Tuning a nanobody against a thioredoxin family protein

The target was a thioredoxin family protein from Aquibacillus.

Target sequence: MREINVTQFEQVANQSLVFIFVHTPFCGTCKLARKMLETLEEVNDNYHFLTLNGAIAPTLLQQLKIKSVPCLLIIANGQVEQKIYSFESVTNIYHHLQSFTR

Starting nanobody, numbered sequentially along the chain: QVQLVESGGGSVQAGGSLRLSCAASGSTLSTYAIGWFRQAPGKEREGVAALNGGVGEAYYADSVKGRFTVSLDNAKNTVYLQMNSLKPEDTALYYCAAVDLSSLKFDTADDYDYWGQGTQVTVSA

Co-folded model of the target and the binder:
Amino acid sequence: MREINVTQFEQVANQSLVFIFVHTPFCGTCKLARKMLETLEEVNDNYHFLTLNGAIAPTLLQQLKIKSVPCLLIIANGQVEQKIYSFESVTNIYHHLQSFTR
Amino acid sequence: QVQLVESGGGSVQAGGSLRLSCAASGSTLSTYAIGWFRQAPGKEREGVAALNGGVGEAYYADSVKGRFTVSLDNAKNTVYLQMNSLKPEDTALYYCAAVDLSSLKFDTADDYDYWGQGTQVTVSA
């Protein structure tokens, strides 16, 4: 998964659909969530996740009203369509994302 | 390049406090992420805290949240780790580390380019 900065976030957020995984340093639950998203990329070529380190972008996280990490942002046409905070399983995440990739 | 020198280590009883210092030279810390790491005997080096030197935001490992505080004194070009409510499990060699913020990653020891020599912290029961 590719790590992006704030400038790159602004560039990709205007695409028709983008998935951005938000994490911070030393977050154990972020490490687990990252592995689940990596697994989903390996088994399904339709999913590509970008990553954003909240430690380089604290103001952006406030503007997006991100309450906690890990968080998966689903952004369509410049608008945040969903924020996913629960990373229970690869299957659960996949079911959440299917409605956006049809 | 940046050089880092830790100080302030020592021995305390459980419940006590220590303040570690990381004095930097060669560059200002405002363009760096600064990390505190620790290594206990027989264990791998683990991240304790990180600070964005530019905006002053700090991030902590779950094991130290609410007990440890990172701060930056720009005038002294020095990062501090205030350690309160110390436990025997906090006994370790503590390292200061730095990496340019443009690297975007400062989660693990491998993400950091510049290291101090370490300072020992010992917490007795």

All structures and outcomes described here were predicted computationally, and none was checked by experiment.

(1) The change E57S shortened a side chain in the nanobody's CDR2 loop, where Glu57 only grazed the target's Pro58. The mutant was level with the starting design by the score, so the starting design remained the incumbent. Ser57 made only glancing contact with target Ala55 and Pro58, which suggested that neither side chain contributed much at this edge of the interface.

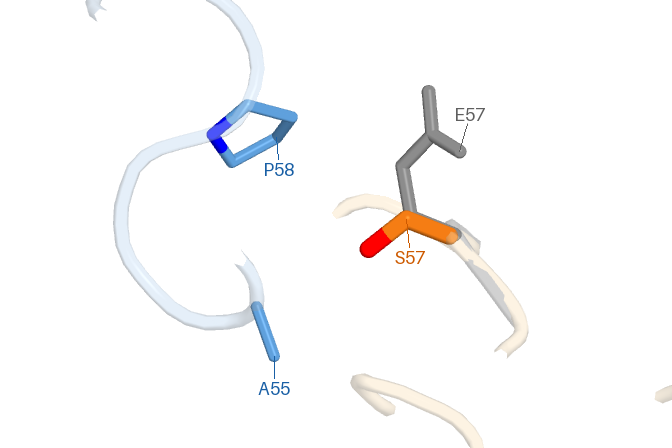
The E57S change beside target Ala55 and Pro58, with the old side chain in gray, the new one in orange and target residues in blue. These views use one predicted model apiece and draw its polar contacts as dashes; only those that persist from model to model count as bonds in the text.

(2) L104G removed the side chain of Leu104 in CDR3, which lay against the target's Glu3, Ile4 and Asn5 while its backbone hydrogen-bonded to target Asn53. By the score this mutant was far inferior, and it was dropped. It could not be placed reliably on the target. Glycine probably both gave up the packing surface and made the loop more flexible.

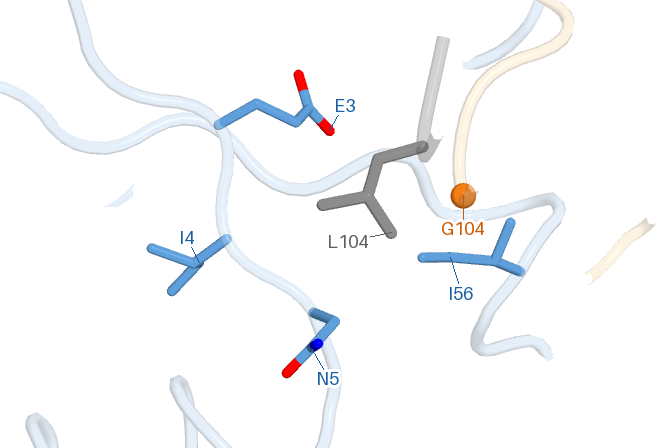
Close-up of L104G with target Glu3, Ile4, Asn5 and Ile56.

(3) F106I replaced an aromatic ring in CDR3 with a smaller, branched side chain. Phe106 had rested on a nonpolar patch formed by the target's Pro25, Ala55 and Ile56. The mutant proved superior by the score and became the incumbent. Ile106 kept the same partners, but its neighbors shifted. Binder Asp107 gained a hydrogen bond to target Asn53 and came close to the like-charged target Glu3, while binder Leu104 lost its backbone bond to Asn53 and binder Lys105 came off Glu3. Isoleucine may have covered the patch while letting the loop settle more favorably.

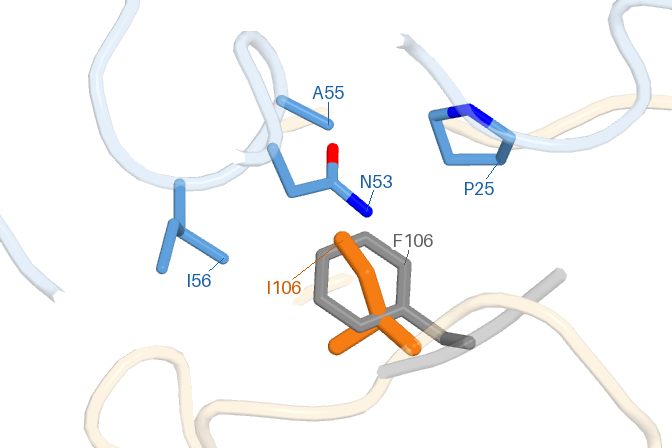
The F106I change among target Pro25, Asn53, Ala55 and Ile56.

(4) In CDR2, N52T altered an asparagine that hydrogen-bonded to the backbone of target Ala55. The result was far inferior to the incumbent by the score. Thr52 leaned on Ala55 without making that bond, and binder Ile106 lost its own contact with Ala55. Threonine carries its polar group closer to the main chain than asparagine does, so it probably lacked the reach or angle for the bond.

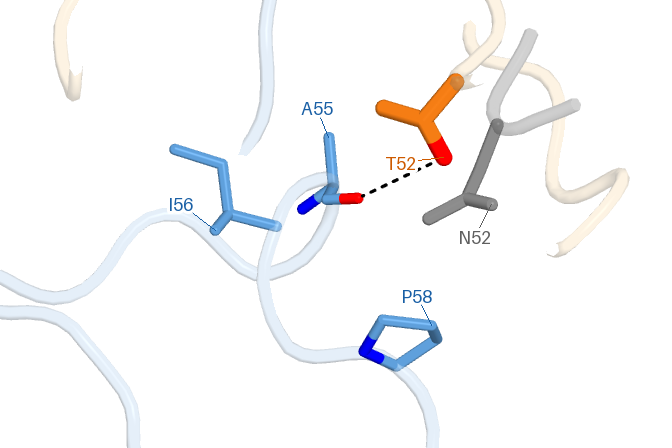
N52T shown with target Ala55, Ile56 and Pro58.

(5) L101S put a small polar residue in place of Leu101, a CDR3 residue that merely brushed the target's Ala55 and Ile56. This mutant came out far inferior by the score. No dependable model of the complex emerged, and the leucine's light contacts did not explain so large a loss. One possibility was that it also supported the shape of CDR3.

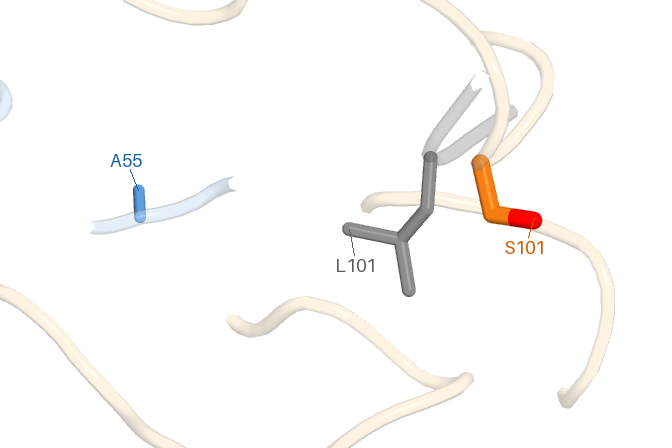
The L101S change next to target Ala55.

(6) D107I made a CDR3 position nonpolar. Asp107 had hydrogen-bonded to target Asn53 while sitting near the negative charge of target Glu3. By the score, the mutant was far inferior to the incumbent. Its placement on the target was uncertain, but isoleucine has no side-chain group for hydrogen bonding. Losing the link to Asn53 probably cost more than any relief from charge repulsion could repay.

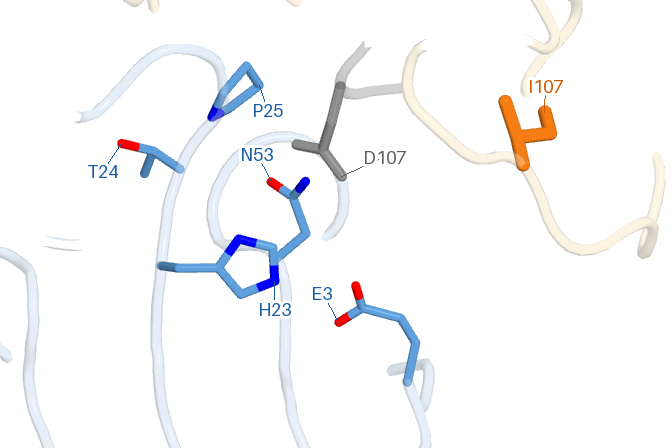
The D107I mutant laid onto the earlier design's pose, with target Glu3, His23, Thr24, Pro25 and Asn53.

(7) L104N exchanged the CDR3 leucine, now packed against target Ile4 and Asn5, for a polar residue of similar size. The mutant was inferior by the score and was set aside. Asn104 touched target Glu3 and Asn5, hydrogen-bonding to Asn5 and to the backbone of Glu3. Elsewhere, binder Lys105 regained Glu3 and binder Phe37 lost contact with target Phe26. New hydrogen bonds must pay for the bonds to water that they replace, and these apparently did not make up for leucine's nonpolar packing.

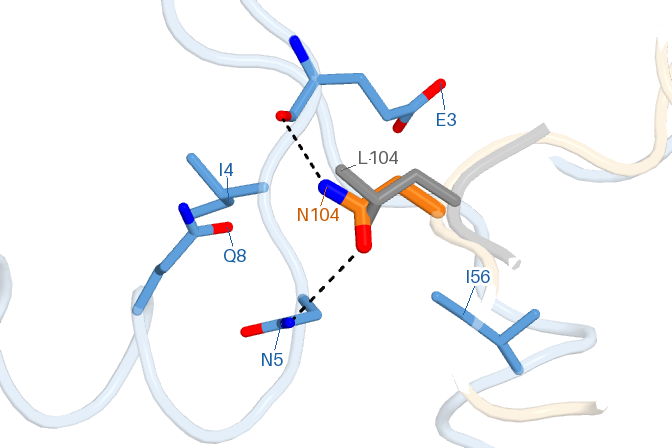
Close-up of L104N with target Glu3, Ile4, Asn5, Gln8 and Ile56.

(8) D107Y introduced a large aromatic side chain where the binder's Asp107 bonded to target Asn53, near target Glu3. It left the design far inferior by the score. The prediction gave no trustworthy arrangement of the two proteins. Tyrosine can hydrogen-bond, but its hydroxyl sits at the far end of a rigid ring and was unlikely to stand in for the short aspartate.

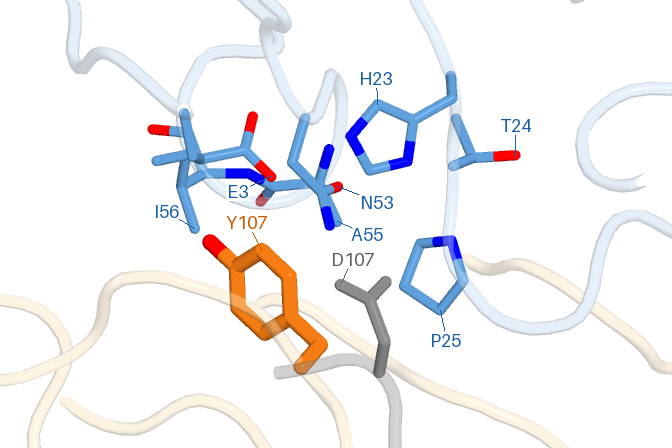
The D107Y mutant superimposed on the earlier design's pose, with target residues including Glu3, His23, Pro25 and Asn53.

(9) L101F kept CDR3 position 101 hydrophobic but enlarged it, where leucine had lightly touched target Ala55 and Ile56. The mutant ranked as far inferior by the score. Phe101 only skimmed Ala55, so the extra bulk bought no packing. The contacts said little about the size of the drop, though a flat ring may have fitted the loop poorly.

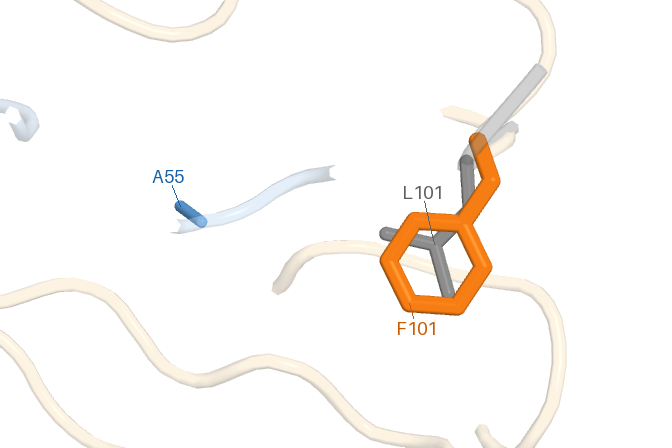
L101F shown beside target Ala55.

(10) L104P placed a proline in CDR3, where leucine lay on the target's Ile4 and Asn5. Superior by the score, this mutant took over as the incumbent, now carrying L104P+F106I. Pro104 packed against target Glu3 as well as Ile4 and Asn5. Target Phe26 traded the binder's Phe37 and Ala50 for its Tyr59 and Ala61, binder Leu101 settled onto target Ile56, and binder Ile106 left target Ala55. Proline restricts the backbone, so it plausibly held the loop in a useful shape while still offering a nonpolar surface.

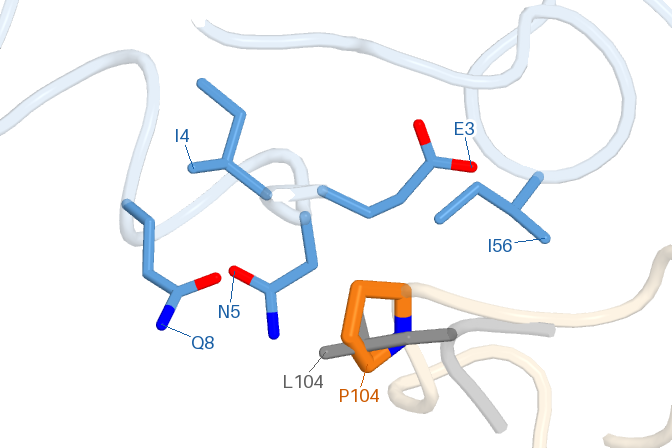
The L104P change with target Glu3, Ile4, Asn5, Gln8 and Ile56.

(11) L101P brought another proline into CDR3, replacing the leucine that now rested on target Ile56. The mutant was far inferior by the score, and the incumbent stayed. No reliable bound structure was obtained. Proline has neither leucine's reach nor a backbone amide hydrogen, and it may have bent the loop unfavorably. Rigidity helps only when it fixes a suitable shape.

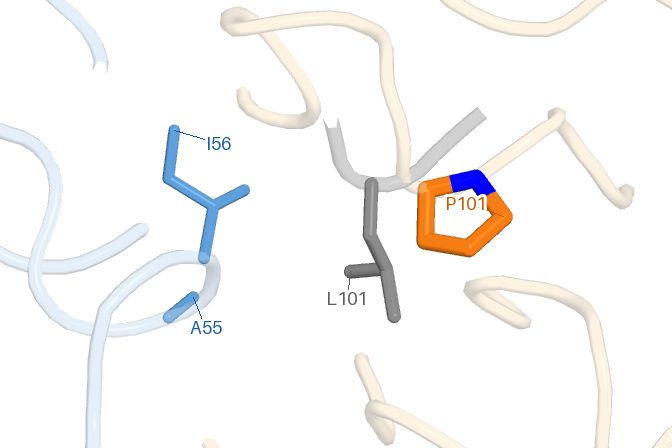
Close-up of L101P with target Ala55 and Ile56.

(12) Y59D swapped a broad CDR2 ring for a short acid. Tyr59 had spanned the target's Thr24, Pro25, Phe26 and Ala55. By the score, the outcome was far inferior. Asp59 still touched Pro25 and Phe26 and hydrogen-bonded to the Phe26 backbone, and binder Ala50 regained Phe26, but position 59 no longer reached Thr24 or Ala55. A charged group was probably a poor cover for this largely nonpolar surface.

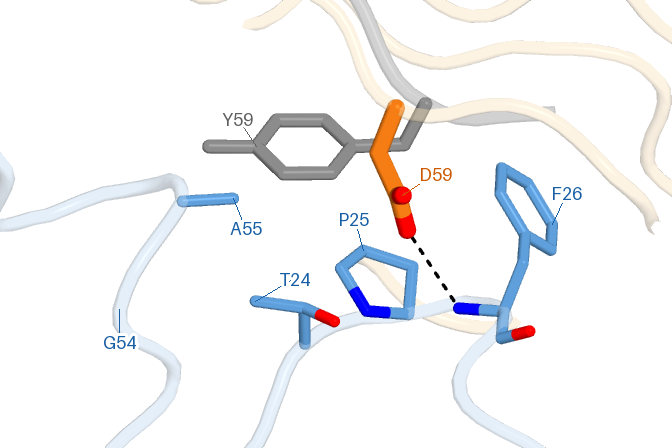
Y59D shown with target Thr24, Pro25, Phe26, Gly54 and Ala55.

(13) A50I enlarged a small CDR2 residue that sat against target Pro25. The mutant was superior by the score, making A50I+L104P+F106I the incumbent. Ile50 reached both Pro25 and the adjacent target Phe26. Binder Ile106 exchanged its contact with Pro25 for one with target Ala55, while binder Asp107 met Pro25 and was no longer close to target Glu3. Fuller hydrophobic packing was the likely benefit, perhaps helped by reduced charge repulsion.

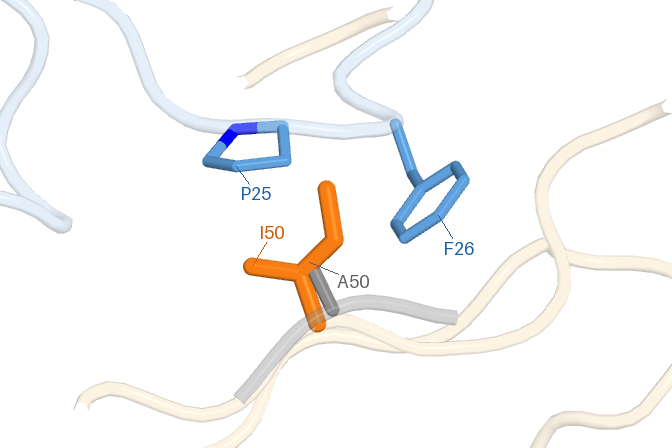
The A50I change beside target Pro25 and Phe26.

(14) I50S put a small hydroxyl side chain where the binder's Ile50 covered target Pro25 and Phe26. This mutant was inferior by the score and was not kept. Ser50 scarcely reached either residue. Binder Ile106 shifted from target Ala55 back to Pro25, and binder Asp107 left Pro25 and again approached target Glu3. This reversal supported the idea that nonpolar bulk at position 50 also influenced how CDR3 sat.

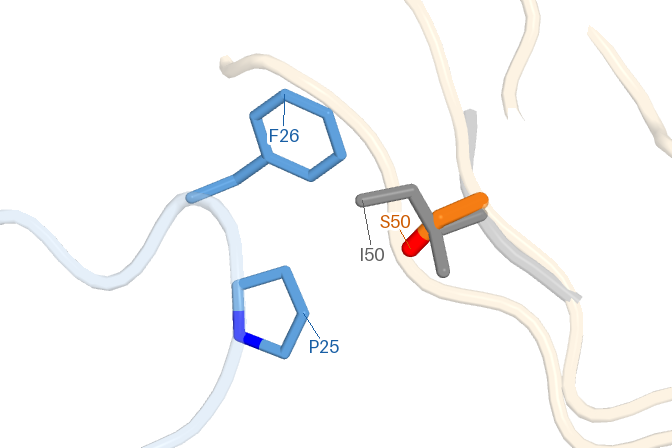
Close-up of I50S with target Pro25 and Phe26.

(15) S102H gave a larger side chain to a CDR3 residue whose backbone hydrogen-bonded to target Asn5. The score put mutant and incumbent about even, and serine was retained. His102 made the same bond. Because that contact ran through the main chain, the identity of the side chain probably mattered little.

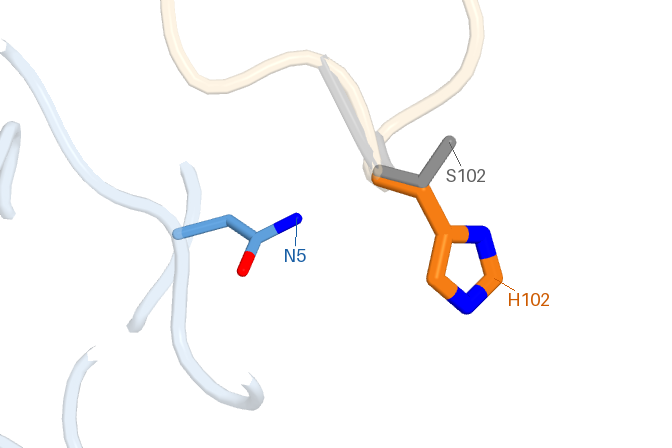
S102H shown next to target Asn5.

(16) L101E placed a negative charge where the binder's Leu101 packed against target Ile56. The design that resulted was inferior by the score. Glu101 kept only a faint contact with Ile56, whose hydrocarbon side chain offered a carboxylate no partner. Together with the serine, phenylalanine and proline mutants, this suggested that both the shape and the nonpolar character of leucine mattered.

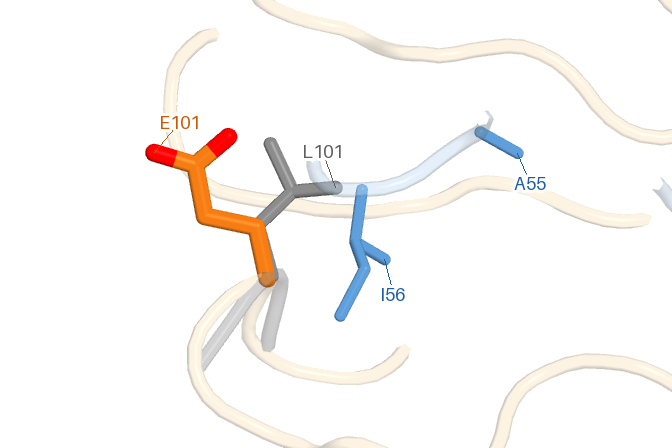
The L101E change with target Ala55 and Ile56.

(17) P104Q substituted a flexible amide for the CDR3 proline that lay along the target's Glu3, Ile4 and Asn5. By the score it was inferior, so proline stayed. Gln104 kept those partners and also touched and hydrogen-bonded to target Gln8. As with asparagine, added polar contacts did not bring an improvement, possibly because a polar, mobile side chain was costly to pull from water and hold still.

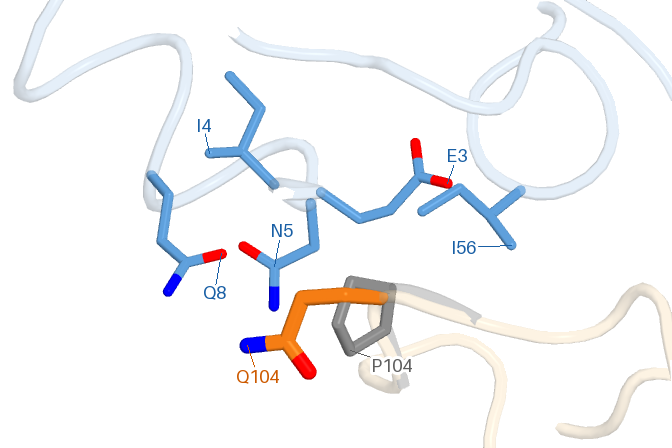
Close-up of P104Q with target Glu3, Ile4, Asn5, Gln8 and Ile56.

(18) D107Y was tried again, now in an incumbent whose Asp107 packed against target Pro25 and hydrogen-bonded to target Asn53. The mutant turned out far inferior by the score. Tyr107 lay against the target's His23 and Pro25 but made no bond to Asn53. The added packing apparently could not offset the missing bond or the burden of fitting a large ring.

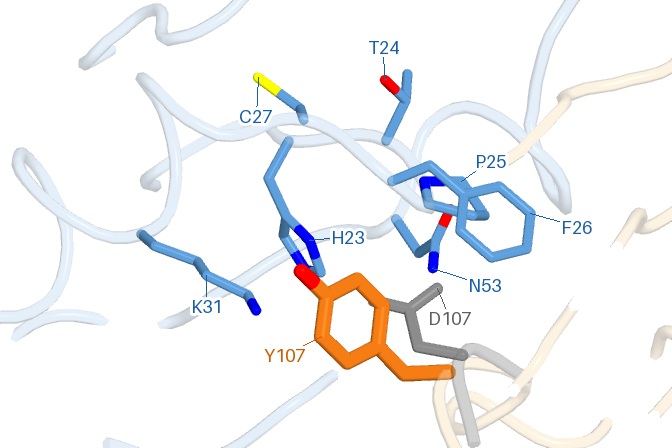
D107Y among target residues including His23, Pro25, Phe26 and Asn53.

(19) D107S removed the charge from the same CDR3 aspartate, which touched target Pro25 and bonded to target Asn53. The mutant was comparable to the incumbent by the score, and aspartate was kept. Ser107 preserved both interactions. Set beside the isoleucine and tyrosine mutants, this implied that the position needed a small hydrogen-bonding side chain and that the charge was dispensable.

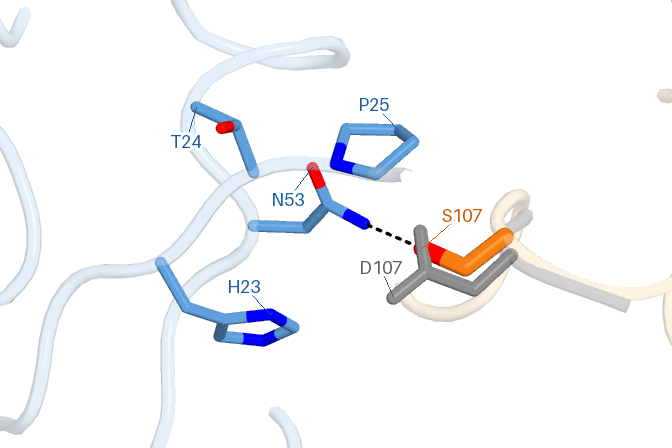
The D107S change with target His23, Thr24, Pro25 and Asn53.

The best design overall carried A50I+L104P+F106I. It was far superior to the starting nanobody by the score, and its interface was predicted with confidence.

Final sequence: QVQLVESGGGSVQAGGSLRLSCAASGSTLSTYAIGWFRQAPGKEREGVAILNGGVGEAYYADSVKGRFTVSLDNAKNTVYLQMNSLKPEDTALYYCAAVDLSSPKIDTADDYDYWGQGTQVTVSA

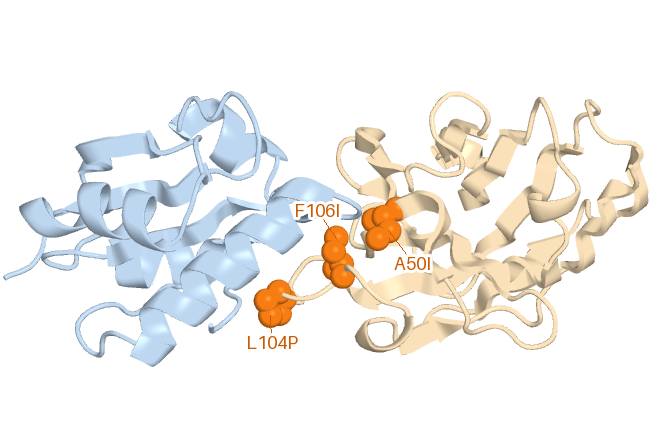
The whole final complex, with the target in pale blue, the binder in pale orange and the side chains changed by A50I+L104P+F106I as orange spheres.

Against this target, the predictions favored well-fitted nonpolar contact with its Pro25 and Phe26 loop and its helical Ala55 and Ile56. On the binder, that meant a branched hydrophobic side chain at position 50, the broad ring of Tyr59, leucine at 101, and isoleucine in preference to phenylalanine at 106. Facing the target's Glu3 to Asn5 stretch, binder position 104 did best with proline, followed by leucine. The binder's Val55, Ala61 and Lys105 also touched target Pro58, Phe26 and Glu3, respectively, but were never varied, so their preferences remained unknown.

The favored polar contacts were specific ones: binder Asn52 to the backbone of target Ala55, and a short side chain at binder position 107, either aspartate or serine, to target Asn53. Binder position 102 bonded to target Asn5 through its backbone and, like the peripheral position 57, tolerated the one change tried.

In the binder, the predictions disfavored serine at 50, threonine at 52, aspartate at 59, every replacement tried for Leu101, glycine or an amide side chain at 104, and nonpolar or bulky residues at 107. The recurring trade to avoid was giving up a well-fitted hydrophobic side chain for a new hydrogen bond, which was inferior by the score at both 59 and 104.